# A nanobody against a Sphingomonas PilZ domain-containing protein

The target was a PilZ domain-containing protein from Sphingomonas.

Target sequence: MASSAEHLGKAALRSEPRQGVLLDATVKAYRAAPLAAAVIDLSTGGAMLAADTSALHKGDEIVLDAAGKQIVATVAWSNESFFGLAFHRRLDDREMSWLKRVGRA

Starting nanobody, numbered sequentially along the chain: QVKLEESGGGSVQAGGSLRLSCAASGHTSYKILWGWFRQVPGKEREGVARIITIIGSPWYADSVRDRFTISQDNAKNTVYLQMNSLKLEDTAIYYCTLIYFDDIGDGDIYKVWGQGTQVTVSS

Predicted starting complex, target first:
């Protein structure tokens, strides 16, 4: 039988449902090289991403560049393969719809 | 329900090569990350390699870097581990893993493990 499913990441506490996406992105801290990442879920207040997280630390301020949008965020948590972002502002319905549409697999 | 089936394990002399395969069956909306782990009986399971599907960026444990190569074939729902220059210490049970999204029900991210395939390296 398959192993029990488990939720693999922690995002910032959210009041909104999480939305699955698969979307190429770049994460960039001030004066750092851009880091390639994949957005794998999304809410109005944050996102979970996959990347090589060796240079990311909780509390880092970064710009998420995805689907032509630049979103300022703080790294809320990280582990070796995943990290969570807390957005500095909530995304509106139009932004959410756009990101979900581009990030449909 | 997603299932993983490993193949390609076996016995080989030191310095030899093996290629492991792991095929996913069952429904996913999208696959996120393939991984290979290994375990020697009596020791903790250790990560060997992983690849993020959409980026294609691999990661390797230091003990296998430059000898092992992870790759994927998305059309076949399959991940591979090419193991070259094998050493006695590479003897272990090798497990593949998949992290995926499934929109059945509430939609969420899941992790599944294969049953493992034995690799034995002898001198």
């Amino acid at each position: 039988m398959a192993s029990s499913a488990e939720h693999l990441g922690k995002a910032a506490l959210r009041s909104e449902p999480r939305q699955g996406v698969l979307l190429d992105a770049t994460v960039k801290a001030y004066r750092a090289a851009p880091l390639a990442a994949a957005v794998i879920d999304l809410s109005t207040g944050g996102a979970m991403l996959a990347a090589d997280t060796s240079a990311l630390h909780k509390g880092d301020e970064i710009v998420l560049d995805a689907a032509g949008k630049q979103i300022v965020a703080t790294v809320a948590w990280s582990n070796e393969s995943f990290f969570g972002l807390a957005f500095h502002r909530r995304l509106d319905d139009r932004e959410m719809s756009w990101l979900k549409r581009v990030g449909r697999a | 329900q997603v299932k993983l089936e490993e193949s390609g394990g076996g016995s080989v002399q030191a310095g030899g090569s093996l290629r492991l395969s792991c095929a996913a069956s069952g429904h996913t909306s999208y696959k996120i990350l393939w991984g290979w782990f290994r375990q020697v009986p009596g020791k903790e399971r250790e990560g060997v390699a992983r690849i993020i599907t959409i980026i294609g960026s691999p990661w390797y444990a230091d003990s296998v870097r430059d000898r092992f190569t992870i790759s994927q074939d998305n059309a076949k729902n399959t991940v591979y581990l090419q193991m070259n220059s094998l050493k006695l210490e590479d003897t272990a049970i090798y497990y593949c893993t998949l992290i995926y999204f499934d929109d059945i029900g509430d939609g969420d991210i899941y992790k599944v493990w294969g049953q493992g395939t034995q690799v034995t390296v002898s001198s």

Every structure and change in binding described here was computed, and none was measured.

## CDR1 and CDR2 against the target's strands and loops

The first mutant, Y30M+I54P, was compared with the starting nanobody as the incumbent, or best design so far. The binder's Y30, in CDR1, had packed on target G20, V21 and L22 and hydrogen-bonded to the backbone of target V21 and I40. I54, in CDR2, had rested on target L22, L23, D24 and A38. The mutant came out behind in the prediction, with no reliable pose. Methionine lacks tyrosine's hydroxyl and proline constrains a loop, so either could have been responsible.

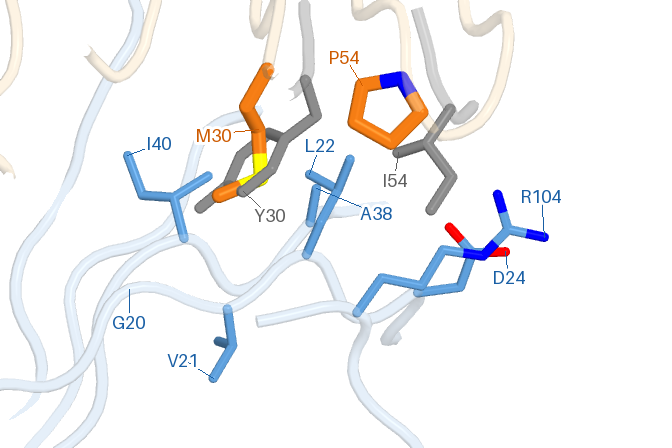
Y30M+I54P near target G20, V21, L22, D24, A38 and I40, with old side chains gray, new ones orange and target residues blue. The close-ups each come from a single predicted structure, whose polar contacts are dashed; the text counts only contacts that most of the models share.

Y30S+L33R replaced the same tyrosine along with L33, which had lain against target F82. Predicted affinity was lower, and the binding mode was uncertain. Serine offers little packing surface, while arginine may have brought charge to a nonpolar contact.

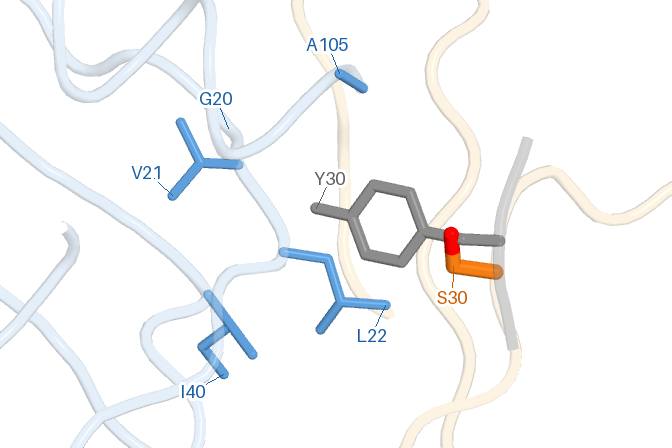
Y30S beside target G20, V21, L22 and I40.

T28I+I55T paired a CDR1 position that had no steady contact with a CDR2 isoleucine covering target A36, A37 and A38. It was far inferior by the score and could not be placed with confidence. Threonine is less suited to a row of alanines, but its effect could not be separated from that of T28I.

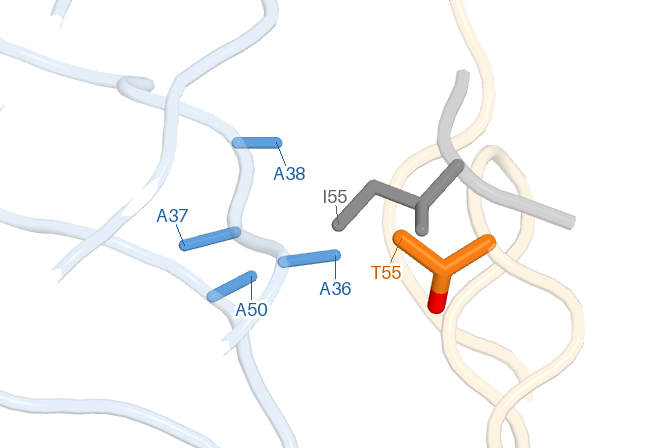
I55T beside target A36, A37, A38 and A50.

## CDR3 and its partners across the interface

F101L changed a single CDR3 residue, whose ring had rested on target G20. The substitution was predicted to destabilize the complex, and no dependable pose emerged. Glycine leaves its backbone exposed, and a flat ring probably covered that surface better than a branched chain.

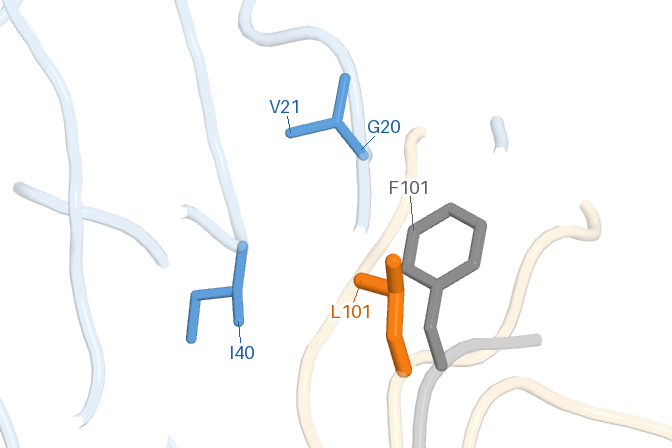
F101L with target G20, V21 and I40.

Y30L+K111R combined another replacement of the CDR1 tyrosine with one at K111, which had packed on target L8. Predicted affinity was essentially unchanged. L30 only grazed target V21 and R104, but R111 packed on target E6 and L8 and made a backbone hydrogen bond with that glutamate. The binder's R50 also gained a salt bridge to target D52. These gains may have offset the missing ring.

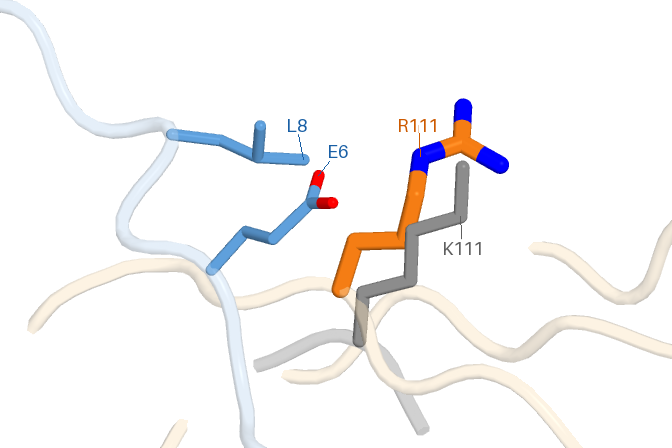
K111R beside target E6 and L8.

In K31V+R50N, K31 had only brushed target L22, whereas R50 in CDR2 had hydrogen-bonded to target S81 and the backbone of target E80. The mutant came out far behind in the prediction and lacked a trustworthy pose. Asparagine has neither arginine's reach nor its charge, a plausible cause, although K31V may have contributed.

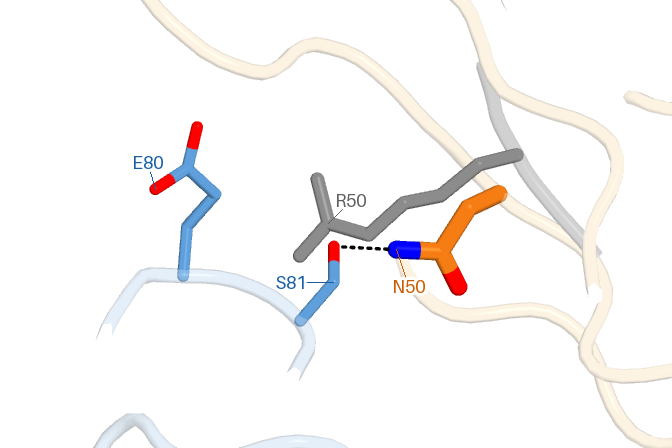
R50N facing target E80 and S81.

D102R+K111E reversed two charges in CDR3. D102 had made no steady contact, and K111 had leaned on target L8. Predicted affinity was much higher, and this mutant became the incumbent. R102 found no steady partner either, while E111 kept the leucine contact but sat near the like charge of target E6. The binder's I55 left target A38, and its I104 gained packing on target G20 and V21 and a backbone hydrogen bond with that glycine. The benefit was perhaps indirect, through a reseating of CDR3.

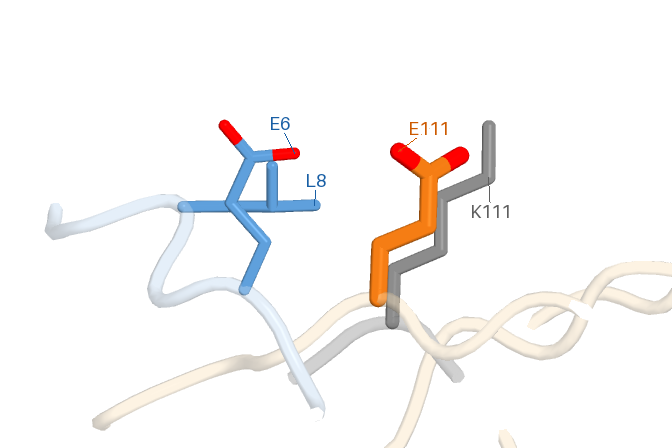
K111E beside target E6 and L8.

R50S+F101W altered the arginine that bonded to target S81 and the ring that now covered target G20, V21 and I40. The pair was predicted to destabilize the complex severely, leaving its geometry unresolved. Serine may have been too short, tryptophan too bulky, or both.

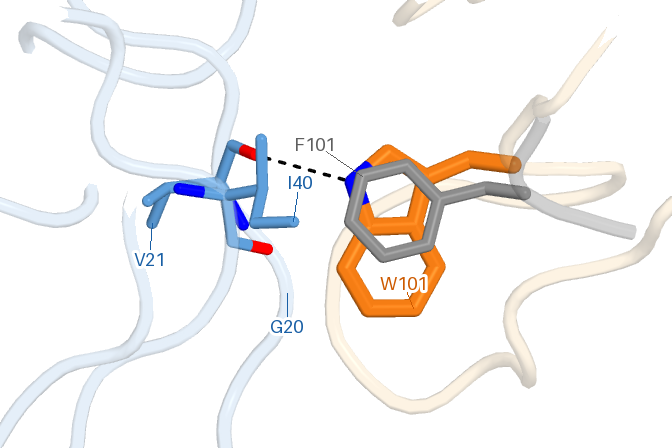
F101W with target G20, V21 and I40.

K31S+T53L involved a CDR1 and a CDR2 residue that had each just skimmed target L22. By the score, the mutant was far inferior. S31 still skimmed that leucine, L53 had no steady contact, and the binder's F101 and I104 gained packing on it. These contacts did not explain the loss.

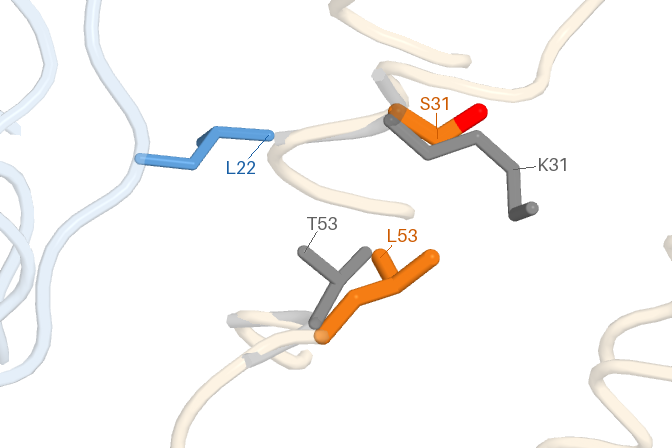
K31S+T53L around target L22.

I55T+E111K changed the isoleucine lying on target D24, A36 and A37 and restored the lysine next to target L8. The prediction came out about level. T55 kept both alanines, and K111 formed a backbone hydrogen bond with target E6. The binder's Y30 gained a bond to the backbone of target R104, while I52 left target A50. Threonine was therefore tolerable at 55 in this setting. The result also hinted that D102R mattered more than K111E, though neither was tested alone.

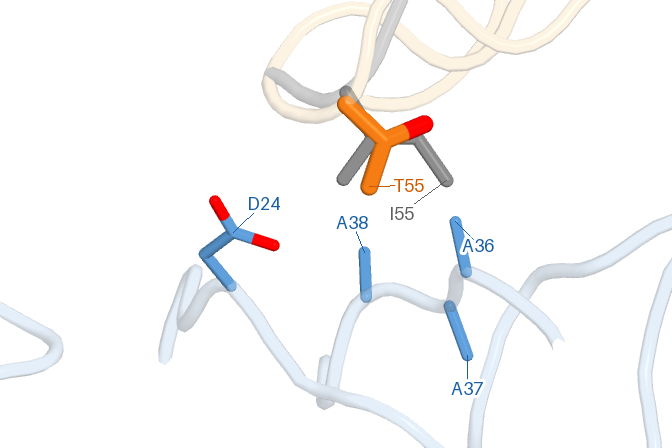
I55T beside target D24, A36, A37 and A38.

L33S+I104V shortened two nonpolar side chains. L33 had only light contact with target S81 and F82, while I104 had packed on target G20 and V21 and shared a backbone hydrogen bond with the glycine. Predicted affinity was much lower, with no convincing pose. Lost hydrophobic bulk at either position was a possible reason.

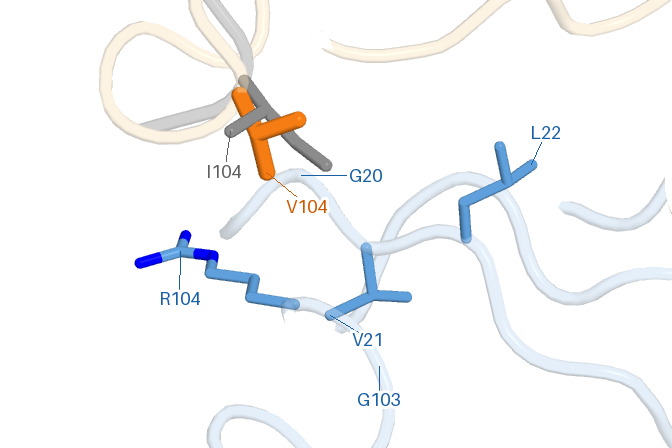
I104V, laid onto the earlier design's pose, with target G20, V21, L22 and R104.

F101Y+I109Q added a hydroxyl to the ring over target G20, V21 and I40 and replaced an isoleucine loosely touching target E6, L8, G9, I40 and M48. The score was about even, although the pose shifted. Y101 stayed on target G20 and hydrogen-bonded to the backbone of target I40, while Q109 made only glancing contacts. New interactions, including a bond from the binder's R50 to the backbone of target A51, may have balanced the loss of I104's backbone bond and of a salt bridge between binder D108 and target K10.

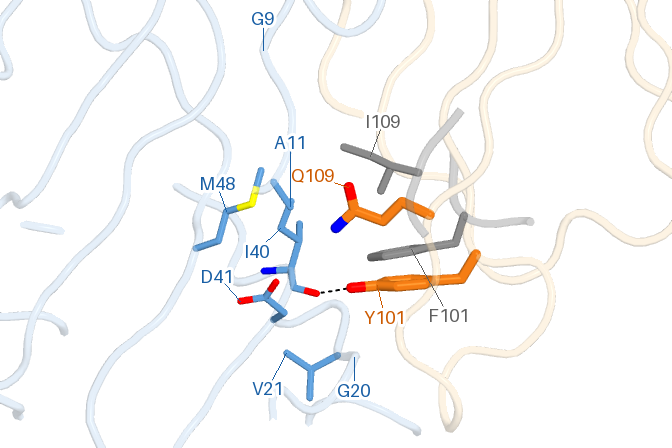
F101Y+I109Q among target G20, V21, I40, D41 and M48.

## CDR3 along the target's N-terminal segment and R104

In I99V+G105L, I99 had packed on target L8 and F82, and G105 had lain lightly against target Q19, G20 and R104. Predicted affinity hardly moved. V99 loosened its hold on both partners, while L105 packed on target R104, so the loss and gain may have cancelled.

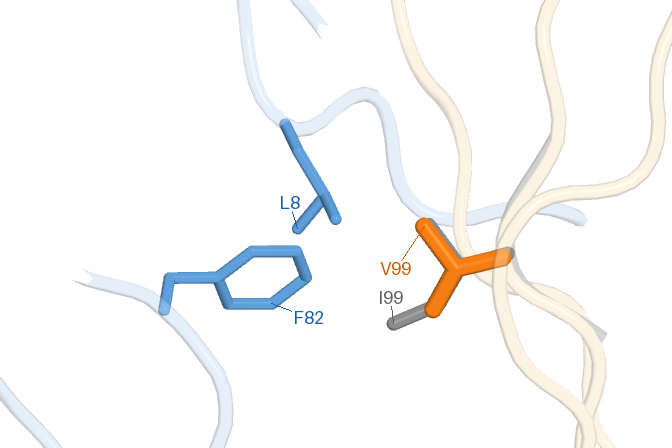
I99V with target L8 and F82.

G107L put a side chain on a glycine that had grazed target K10 and G20. The mutant fell far behind in the prediction. Yet L107 packed on target R18, and the binder's I32 gained target F82. Added contacts could not account for the decline, which perhaps reflected strain in this version of the loop.

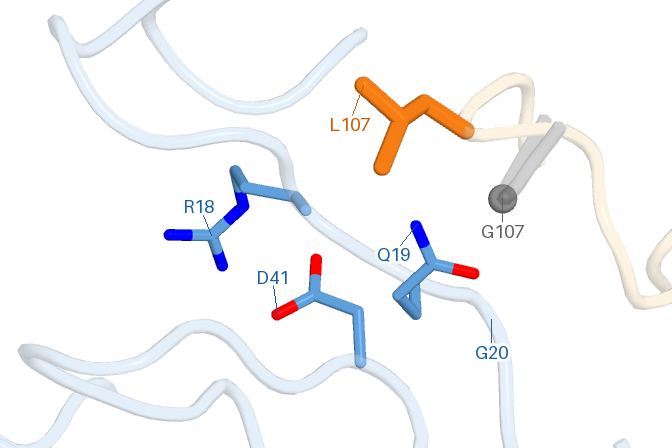
G107L near target R18, Q19, G20 and D41.

G105Q+G107D replaced both of these glycines, which had lightly touched the surface around target G20. It was predicted to destabilize the complex greatly. Q105 found no steady partner, and D107 pressed against target Q19 and D41. Repulsion between the binder's and the target's aspartates was a likely contributor.

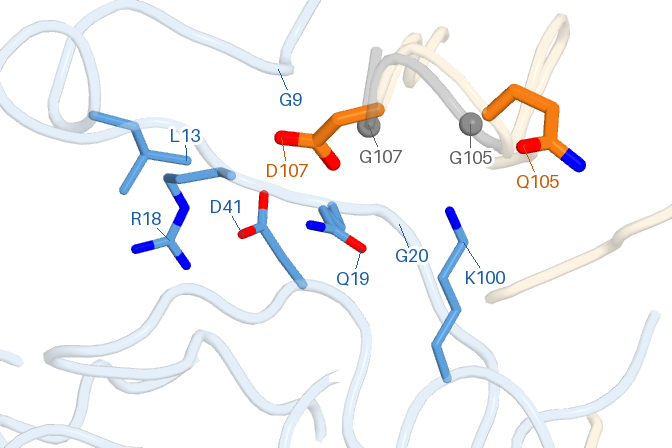
G105Q+G107D near target R18, Q19, G20, D41 and K100.

D106R+G107L changed neighbouring residues that had both brushed target K10, the glycine also touching target G20. This mutant came out ahead in the prediction and became the incumbent. R106 had no steady contact, but L107 packed on target R18 and D41. The binder's I104 exchanged its backbone bond with target G20 for one to target R104, I109 reached target A5, Y110 reached target S3, and D108 lost its salt bridge. Since G107L alone had fared badly, D106R made the difference, perhaps by letting the loop accommodate leucine.

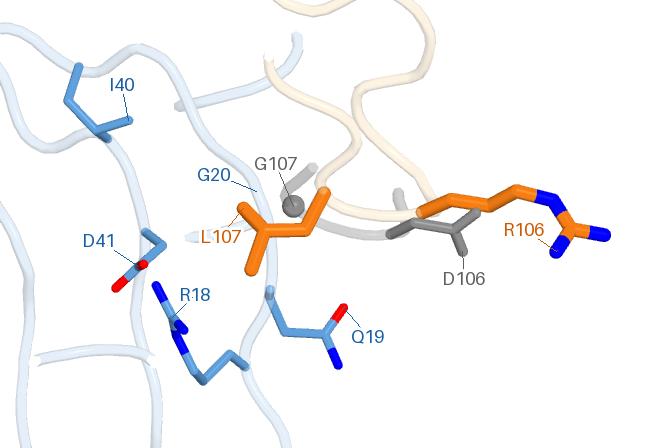
D106R+G107L near target R18, Q19, G20, I40 and D41.

F101M replaced the ring on target G20, V21 and I40 with a flexible chain. It was inferior by the score. M101 packed on target L22 instead, and the binder lost I104's bond to target R104 and the contacts of Y110 and E111 with target S3. As with leucine, hydrophobicity without a ring seemed insufficient.

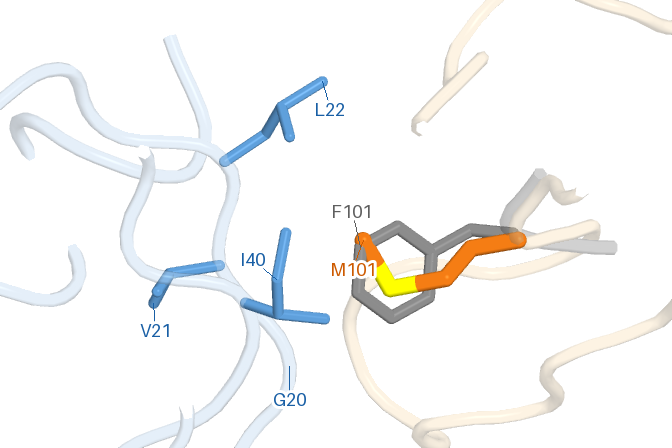
F101M with target G20, V21, L22 and I40.

G105D+I109P altered a glycine just touching target R104 and an isoleucine packed on target A5 and L8. Predicted affinity was far lower. D105 formed salt bridges with target K100 and R104, and the binder's framework reached target M1 and A2. However, P109 kept only target L8, and F101 slipped off target G20 and V21. A distorted CDR3 may have cost more than the salt bridges returned.

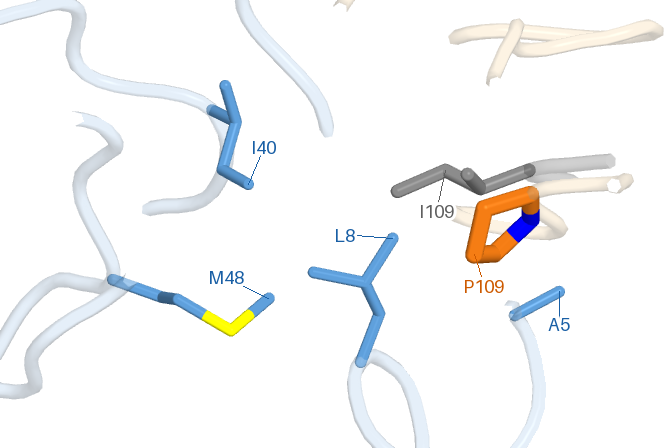
I109P with target A5, L8, I40 and M48.

Y110E replaced a tyrosine that had rested on target S3. The substitution was predicted to stabilize the complex and was carried forward. E110 made no steady contact. Its neighbour E111 packed on target A5 and traded its backbone-to-backbone bond with target S3 for another hydrogen bond to that serine, while I99 gained target S4. I109 left target A5, and I104 lost its bond to target R104. Removing the ring may have let the target's N-terminus settle more favorably.

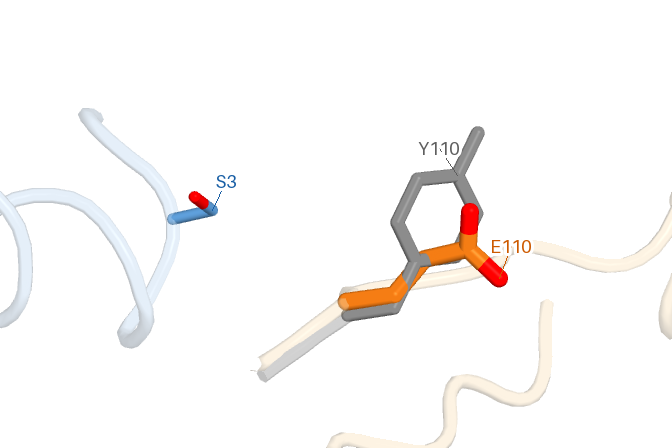
Y110E beside target S3.

## The interface as a whole

The best design carried D102R+D106R+G107L+Y110E+K111E, all in CDR3. It came out far ahead of the starting nanobody in the prediction, with a confidently modelled interface.

Final sequence: QVKLEESGGGSVQAGGSLRLSCAASGHTSYKILWGWFRQVPGKEREGVARIITIIGSPWYADSVRDRFTISQDNAKNTVYLQMNSLKLEDTAIYYCTLIYFRDIGRLDIEEVWGQGTQVTVSS

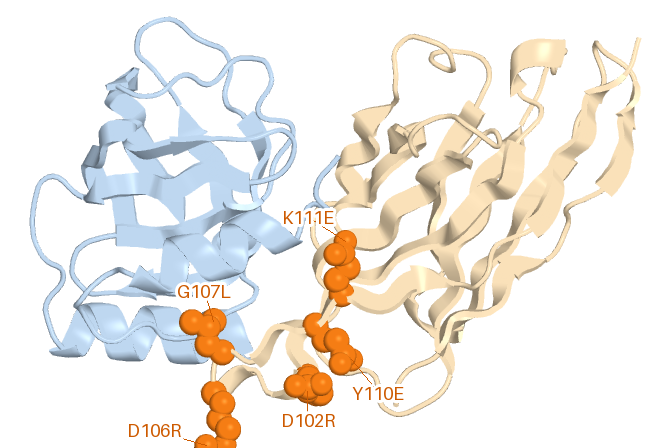
The final complex, with the target pale blue, the binder pale orange and the side chains that differ from the start as orange spheres.

The predictions favored nonpolar cover for target G20, V21, L22 and I40, supplied by the binder's Y30, I32, F101 and I104. Position 101 had the clearest preference: phenylalanine or possibly tyrosine, over leucine or methionine. In CDR2, the favored design kept isoleucines at 52, 54 and 55 on the target's alanine-rich strands, and a long, positive R50 reaching target E80 and S81, although these were never tested singly.

In CDR3, I99 and I109 provided aliphatic packing on target F82 and L8, and E111 hydrogen-bonded to target S3. Leucine at 107 was favored against target R18 and D41 only when accompanied by R106. R102, R106 and E110 all arrived in favored mutants without steady contacts of their own, so such positions deserved attention too.

The predictions argued against losing the ring at 101 or adding G107L alone. More tentatively, since the evidence came from paired substitutions, they disfavored shortening R50 or I104, replacing K31, placing proline at 54 or 109, and setting an acidic residue at 107 against target D41.